Substitutions in a minibinder against a Metabacillus HPr family phosphocarrier protein

Target sequence: MIKKQFKMKPNTGIARLSAMLVIVSSRFSSKIELEYQGHKVNLKNSAQSLMELMDLKLYPGCQFLITVHGVDAYEALHTINVHIREAQAVKNSKKLVLLENVKLSL

Starting binder sequence: SEEEEREEREELMVLTTVFAVQDGLPPEIIQLLVELVEAGGGDVPEKEIKQILRYMHKIKNGGPREKRRAIRELKRLLRRLIKYARRAQRARNQ

Co-folded model of the target and the binder:
């Protein structure tokens, strides 16, 4: 079991960060939890995880803990750290590309 | 700010639509989600986004009866939200 505390930068997109955490977490076999103010969210439950993250009411500047347990735990935490840094750097405008890819999948 | 909150809801609705594809939801639901995003994903209140996610969870994980009910209810919700978003967009374009 490994843990890392993260701090959200003031200009962080909460929805994008939350969704990316859930998407990234689905790639690993480890158990992955986010803890904030005593509340724990399992990040591997797809839509349910996103709904629970929205209920935490995270805000820019807050701190949260990510706990990872499993055989790929170090790879998972490293990948999560990279994506959190990317999500906080500049709000990207990939939503049009994502929507077009969805349309193509229909 | 309200503009930032609207942008966040719009981004969240796009990502919700991506989740629907990843979870293998019926194409008709995915088409309605795309239509809603194009009409104005930022007009969807957070409570309604949560309700969409709740139905998606039931569709993915429910038994046959619960899945059929959740699909029916989600279609009704999405059609209602699309009408709402289109009215809101027309009001802003005047």
């Amino acid at each position: 079991m490994i843990k890392k505390q993260f701090k959200m930068k003031p200009n962080t997109g909460i929805a994008r960060l939350s969704a990316m955490l859930v998407i990234v977490s689905s790639r690993f076999s480890s158990k992955i939890e986010l803890e904030y103010q005593g509340h724990k969210v399992n990040l591997k439950n797809s839509a349910q995880s996103l709904m629970e993250l929205m209920d935490l009411k995270l805000y820019p500047g807050c701190q949260f803990l990510i706990t990872v347990h499993g055989v790929d735990a170090y790879e998972a935490l490293h990948t999560i750290n990279v994506h959190i840094r990317e999500a906080q750097a500049v709000k990207n405008s990939k939503k049009l590309v994502l929507l077009e890819n969805v349309k193509l999948s229909l | 700010s309200e503009e930032e909150e609207r942008e966040e809801r719009e981004e969240l609705m796009v990502l919700t639509t991506v989740f629907a594809v990843q979870d293998g939801l019926p194409p008709e639901i995915i088409q309605l989600l795309v239509e809603l995003v194009e009409a104005g994903g930022g007009d969807v209140p957070e409570k309604e986004i949560k309700q969409i996610l709740r139905y998606m969870h039931k569709i993915k994980n429910g038994g046959p009866r619960e899945k059929r009910r959740a699909i029916r209810e989600l279609k009704r919700l999405l059609r209602r939200l699309i009408k709402y978003a289109r009215r809101a967009q027309r009001a802003r374009n005047q």

Every structure and every verdict on binding here comes from computation, not measurement.

Trial 1. If T16K+F19W+Q31W is introduced, predicted binding is greatly impaired. No reliable pose emerges. In the baseline, Phe19 of binder helix 1 lies against target Ala19, Val22, Ile23 and Leu50, while binder Thr16 and Gln31 graze target Leu50 and Leu106, respectively. Added charge and bulk may suit these nonpolar surfaces poorly, but the effects cannot be separated.

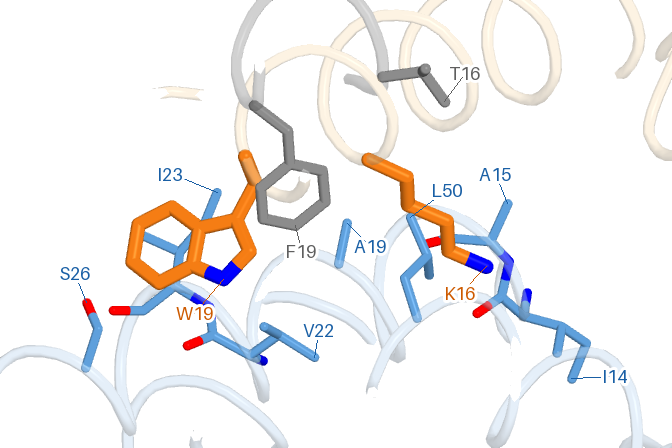
F19W and T16K laid onto the earlier pose near target Val22, Ile23 and Leu50, with old side chains gray, new ones orange and target residues blue. Only one of the repeated predictions is pictured each time, with dashes for its possible hydrogen bonds; the discussion ignores those that don't recur across predictions.

Trial 2. In the presence of V21L+D23S+Q31V, modelled binding appears diminished. On binder helix 1, Leu21 keeps target Val102 and reaches Ser105, but Ser23 loses the aspartate's hydrogen bond to target Ser46. Binder Val31 stays peripheral, and binder Met56 leaves target Ala47. The lost hydrogen bond is a plausible, unproven cause.

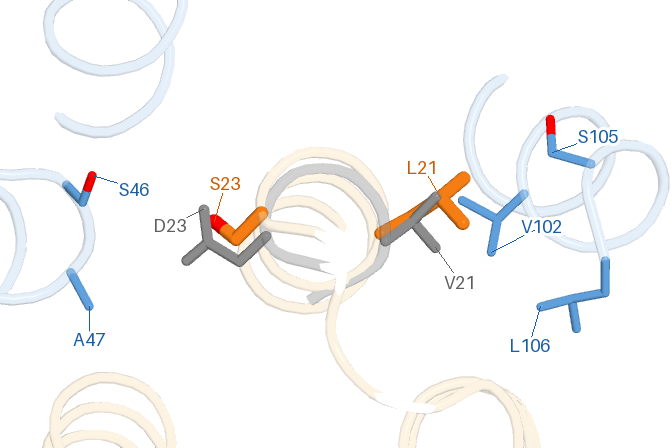
V21L and D23S with target Ser46, Val102 and Ser105.

Trial 3. Under T17V, predicted affinity falls steeply. Thr17 of binder helix 1 rests on target Val102, and the variant cannot be placed with confidence. Replacing a hydroxyl with a methyl beside a nonpolar partner looks harmless, so the contacts do not explain this.

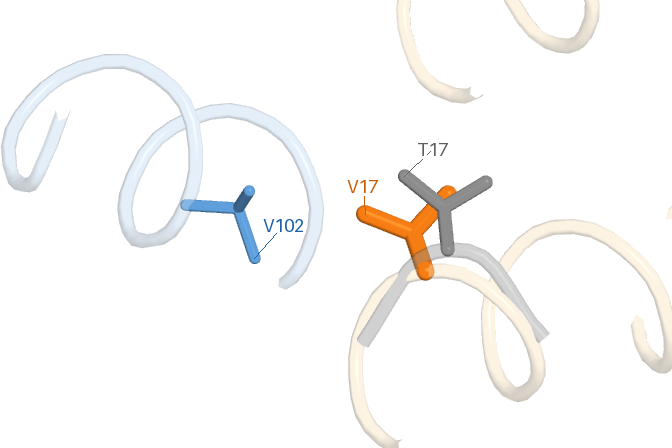
T17V beside target Val102.

Trial 4. Variant E10N+E11R+E38N is predicted to bind far more loosely than the baseline. Binder Glu10 and Glu11 on helix 1 and Glu38 on helix 2 form salt bridges with target Lys95, Arg16 and Lys103, respectively. Neutralizing or reversing those charges leaves no credible pose, suggesting that the acids matter collectively.

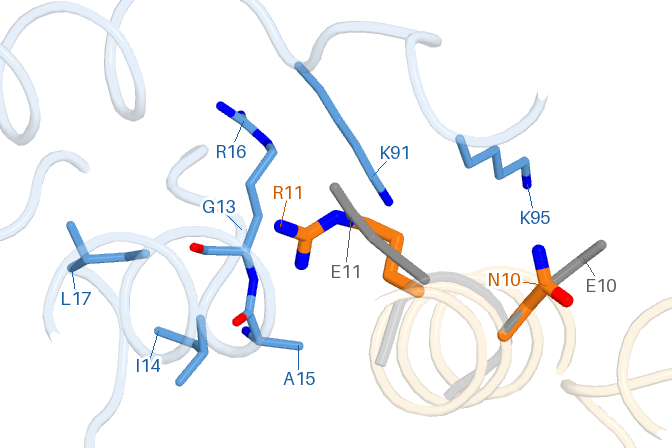
E11R and E10N laid onto the earlier pose near target Arg16 and Lys95.

Trial 5. In the E46P variant, the modelled association is weaker than in the baseline. Glu46 of binder helix 3 leans on target Met54, which proline only brushes, and binder Glu8 loses target Ile14. Proline has less reach and lacks a backbone amide hydrogen, so it may both thin the packing and disturb the helix.

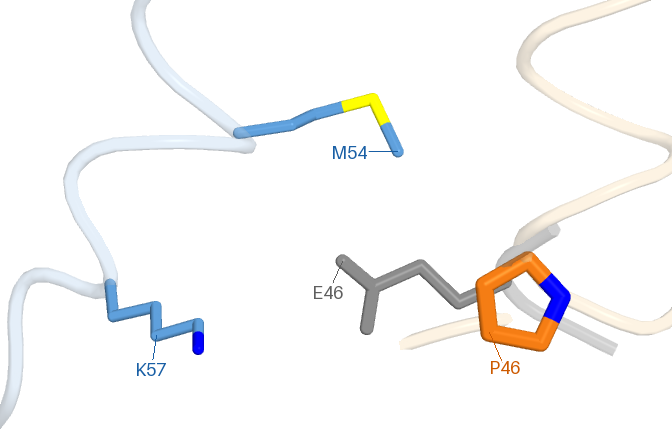
E46P with target Met54 and Lys57.

Trial 6. In terms of predicted binding, K50I is a large step backward. Lys50 of binder helix 3 lays its aliphatic stem against target Met51 and Met54 and pairs its charge with Asp55, despite nearby Lys57. Isoleucine gives no dependable pose, probably because a short, branched side chain cannot do both jobs.

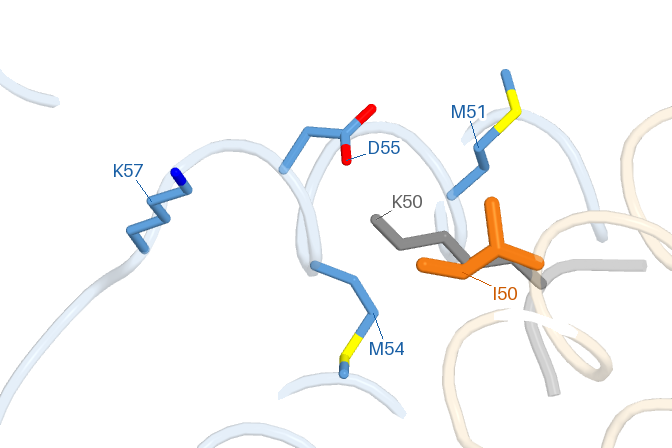
K50I with target Met51, Met54, Asp55 and Lys57.

Trial 7. If T16I is introduced, predicted binding improves. Where threonine on binder helix 1 only grazed target Leu50, isoleucine packs against it, a better hydrophobic match that likely explains the gain. Binder Gln22 and Lys60 gain hydrogen bonds to target Ser26 and Ser46, respectively, although binder Leu12 and Met56 lose some packing. T16I joins the baseline.

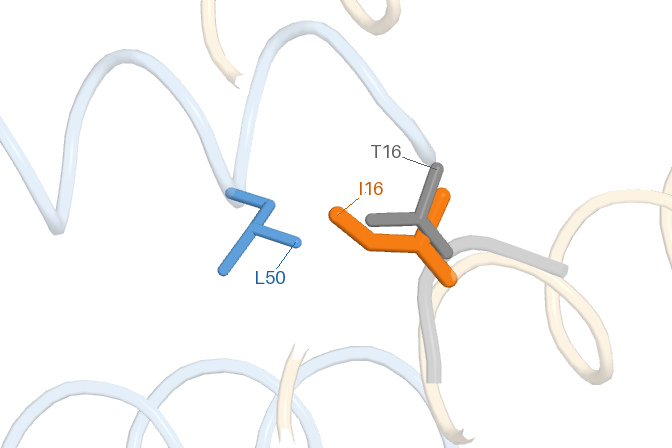
T16I beside target Leu50.

Trial 8. In the presence of T17W, modelled binding appears greatly diminished. Binder Thr17 sits on target Val102, and tryptophan yields no trustworthy pose. The indole may be too large, though size cannot account for the earlier valine result.

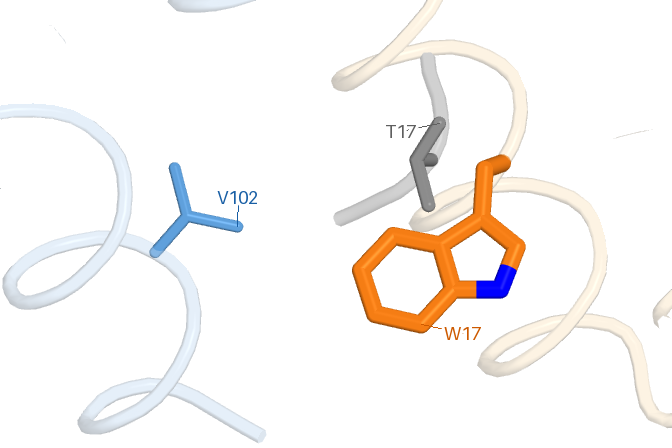
T17W beside target Val102.

Trial 9. Under E11D, predicted affinity hardly moves. Binder Glu11 forms a salt bridge with target Arg16 and a hydrogen bond with Ser93. The shorter aspartate gives up both, but still lies against Arg16 and pairs with target Lys95 instead. This basic patch apparently accommodates either acid. The baseline keeps glutamate.

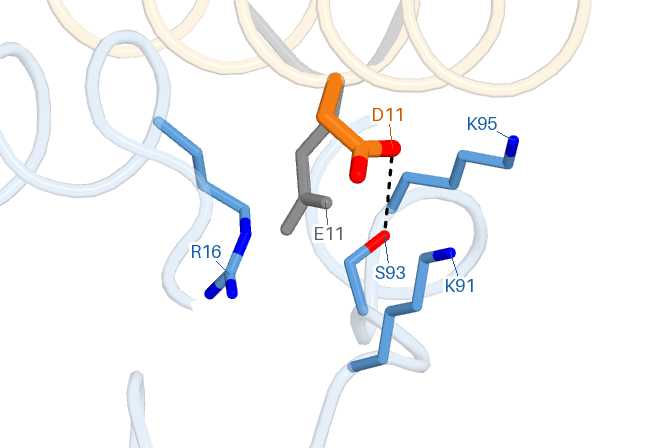
E11D with target Arg16, Ser93 and Lys95.

Trial 10. Variant Q22H+V34K+E46S is predicted to bind much more loosely than the baseline. No convincing pose remains. Binder Gln22 had hydrogen-bonded to target Ser26, Val34 on binder helix 2 had packed against target Leu99 and Lys103, and binder Glu46 had met target Met54 and Lys57. Placing lysine beside target Lys103 could be repulsive, and serine cannot keep the salt bridge to Lys57, but no substitution is isolated.

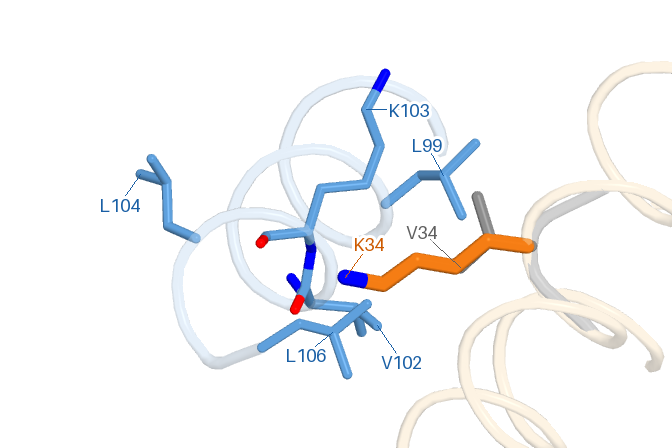
V34K laid onto the earlier pose near target Leu99 and Lys103.

Trial 11. In the T17V+V21K+Y84R variant, the modelled association is stronger than in the baseline. Binder Val17 keeps target Val102 and adds Leu99. Binder Lys21 leaves Val102 to lie against target Ser105 and hydrogen-bond to its backbone. Position 84, on binder helix 4, makes no lasting contact before or after, and binder Glu8 loses its backbone hydrogen bonds to the target. T17V alone fared very badly before Ile16 was present, so its effect seems to depend on context. All three are carried forward, with the credit unresolved.

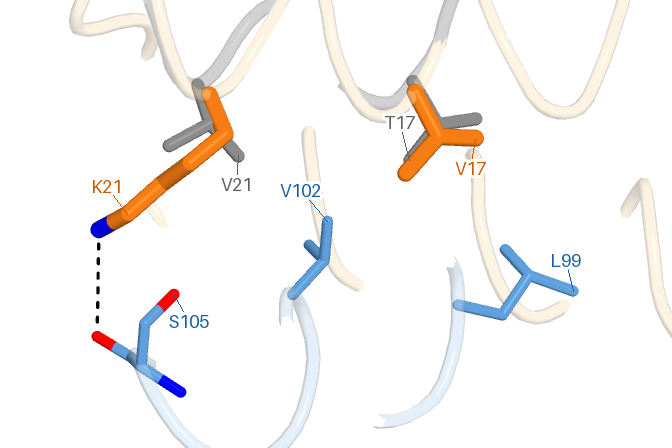
V21K and T17V with target Leu99, Val102 and Ser105.

Trial 12. In terms of predicted binding, V34P is a step backward. Binder Val34 packs against target Lys103, whereas proline contacts Leu106. Binder Val14 and Val17 lose target Lys95 and Leu99, respectively, although binder Glu8 regains some contact. The substitution in helix 2 seems to unsettle the neighboring helix 1.

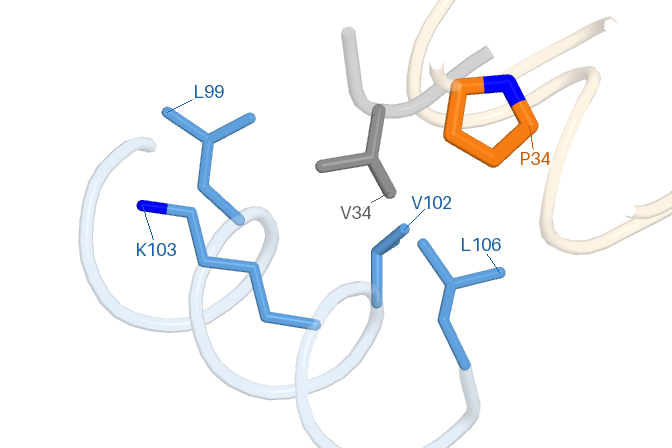
V34P with target Leu99, Lys103 and Leu106.

Trial 13. If E8H+L12W+I30Y is introduced, predicted binding is impaired. Binder Trp12 extends beyond target Ala15 to Ser18, Leu50 and Met54, but binder His8 makes no lasting contact and Tyr30 loses the isoleucine's packing on target Leu106. The salt bridges of binder Glu10 and Glu11 also disappear, and binder Glu46 approaches the like-charged target Asp55. These costs apparently outweigh the added hydrophobic contact.

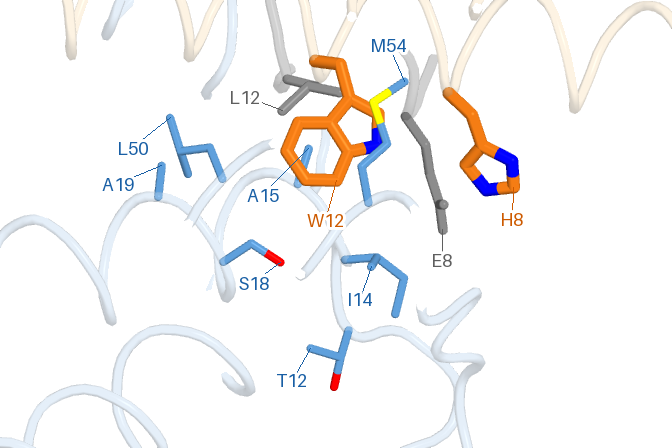
L12W and E8H with target Ala15, Ser18, Leu50 and Met54.

Trial 14. In the presence of E8K+V17Q+V37I, modelled binding appears sharply diminished. The pose becomes uncertain. In the baseline, binder Glu8 skims target Thr12, Gly13 and Lys91, while binder Val17 and Val37 both touch target Leu99. A positive charge near Lys91 or a polar amide against Leu99 could each contribute.

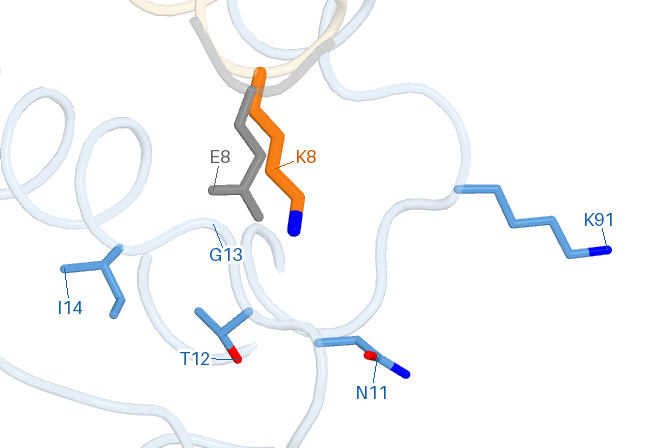
E8K with target Thr12, Gly13 and Lys91.

Trial 15. Under V34A, predicted affinity moves downward. Like proline, binder Ala34 trades target Lys103 for Leu106, and binder Val14 and Val17 again lose target Lys95 and Leu99. Binder Glu10 also loses its salt bridge. Since alanine favors helices, the shared problem is more likely the loss of valine's branched bulk than backbone strain.

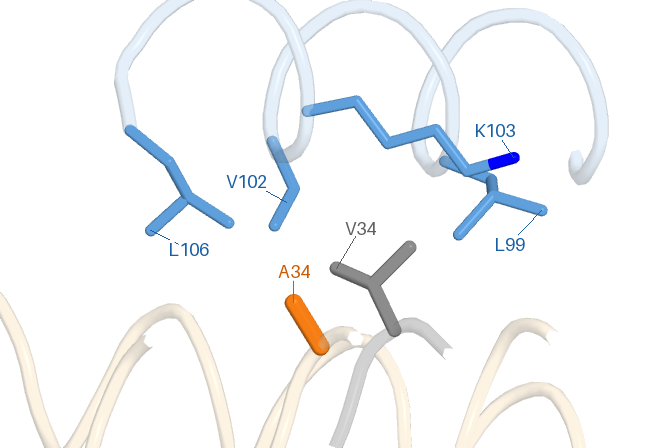
V34A with target Leu99, Lys103 and Leu106.

Trial 16. Variant E8I is predicted to bind far more loosely than the baseline. Glu8 of binder helix 1 only skims target Thr12, Gly13 and Lys91, and isoleucine finds no stable partner. Such light contacts do not explain so large a loss. Longer-range attraction to this basic region may matter, consistent with the histidine and lysine combinations.

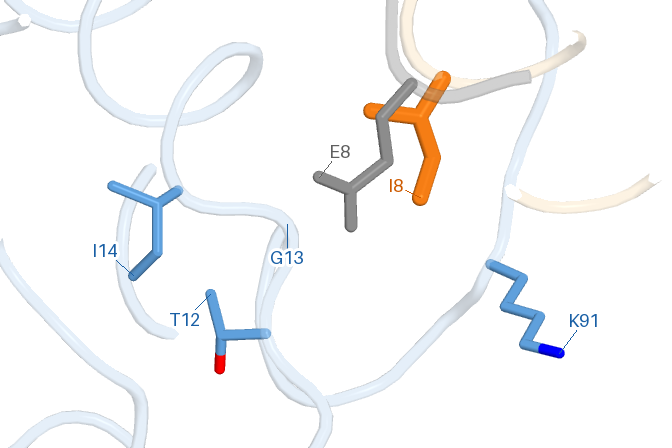
E8I with target Thr12, Gly13 and Lys91.

Trial 17. In the F19I variant, the modelled association is much stronger than in the baseline. Binder Phe19 spans target Val22, Ile23, Ser46 and Ala47, while isoleucine keeps only Ile23. Yet binder Ile16, Met56 and His57 regain packing on target Leu50, Ala47 and Gln48, respectively. Removing the ring may let helices 1 and 3 seat better, which also fits the poor result of the combination containing Trp19. F19I is kept.

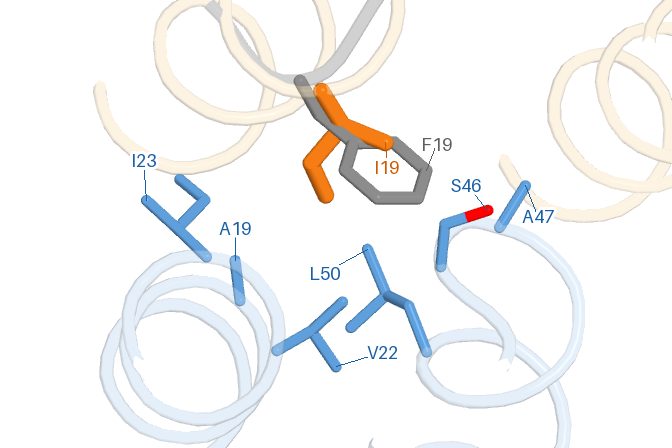
F19I with target Val22, Ile23, Ser46 and Ala47.

The best design overall carries T16I+T17V+F19I+V21K+Y84R. It has a confidently modelled interface and is predicted to bind far better than the starting binder.

Final binder sequence: SEEEEREEREELMVLIVVIAKQDGLPPEIIQLLVELVEAGGGDVPEKEIKQILRYMHKIKNGGPREKRRAIRELKRLLRRLIKRARRAQRARNQ

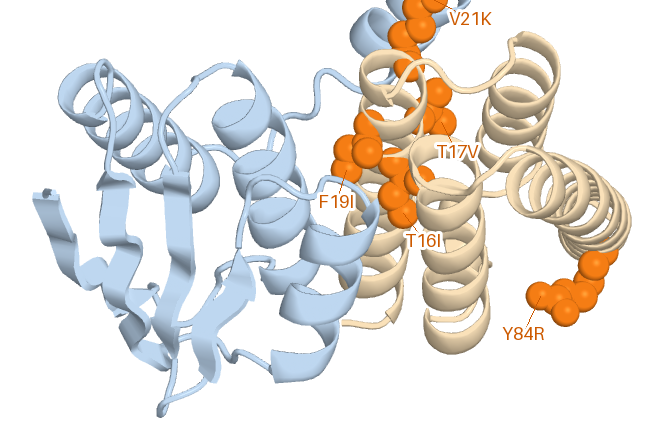
The final complex, with the target pale blue, the binder pale orange and side chains that differ from the start as orange spheres.

The predictions favor medium-sized aliphatic side chains on the target's hydrophobic surfaces: binder Ile16 against target Leu50, binder Ile19 against target Ile23, and binder Val34 against target Leu99 and Lys103. Binder Val17 on target Val102 and Lys21 on target Ser105 are supported only in combination. Binder Leu15 and Leu53, never varied, provide further packing.

Around this core, the models favor complementary charge. Binder Glu8 and Glu11 pair with target Arg16 in the final complex, and binder Glu10, Glu38 and Glu46 with target Lys95, Lys103 and Lys57, respectively. Aspartate also serves at binder position 11. Binder position 50 favors lysine, which covers target Met51 and Met54 and reaches Asp55, while binder Gln22 and Asp23 hydrogen-bond to target Ser26 and Ser46.

On the binder, the predictions argue against removing the acids or Lys50, shrinking Val34, placing proline at 34 or 46, and putting aromatic bulk at 17 or 19. They favor a side chain that lets its neighbors seat well over one that simply touches more of the target.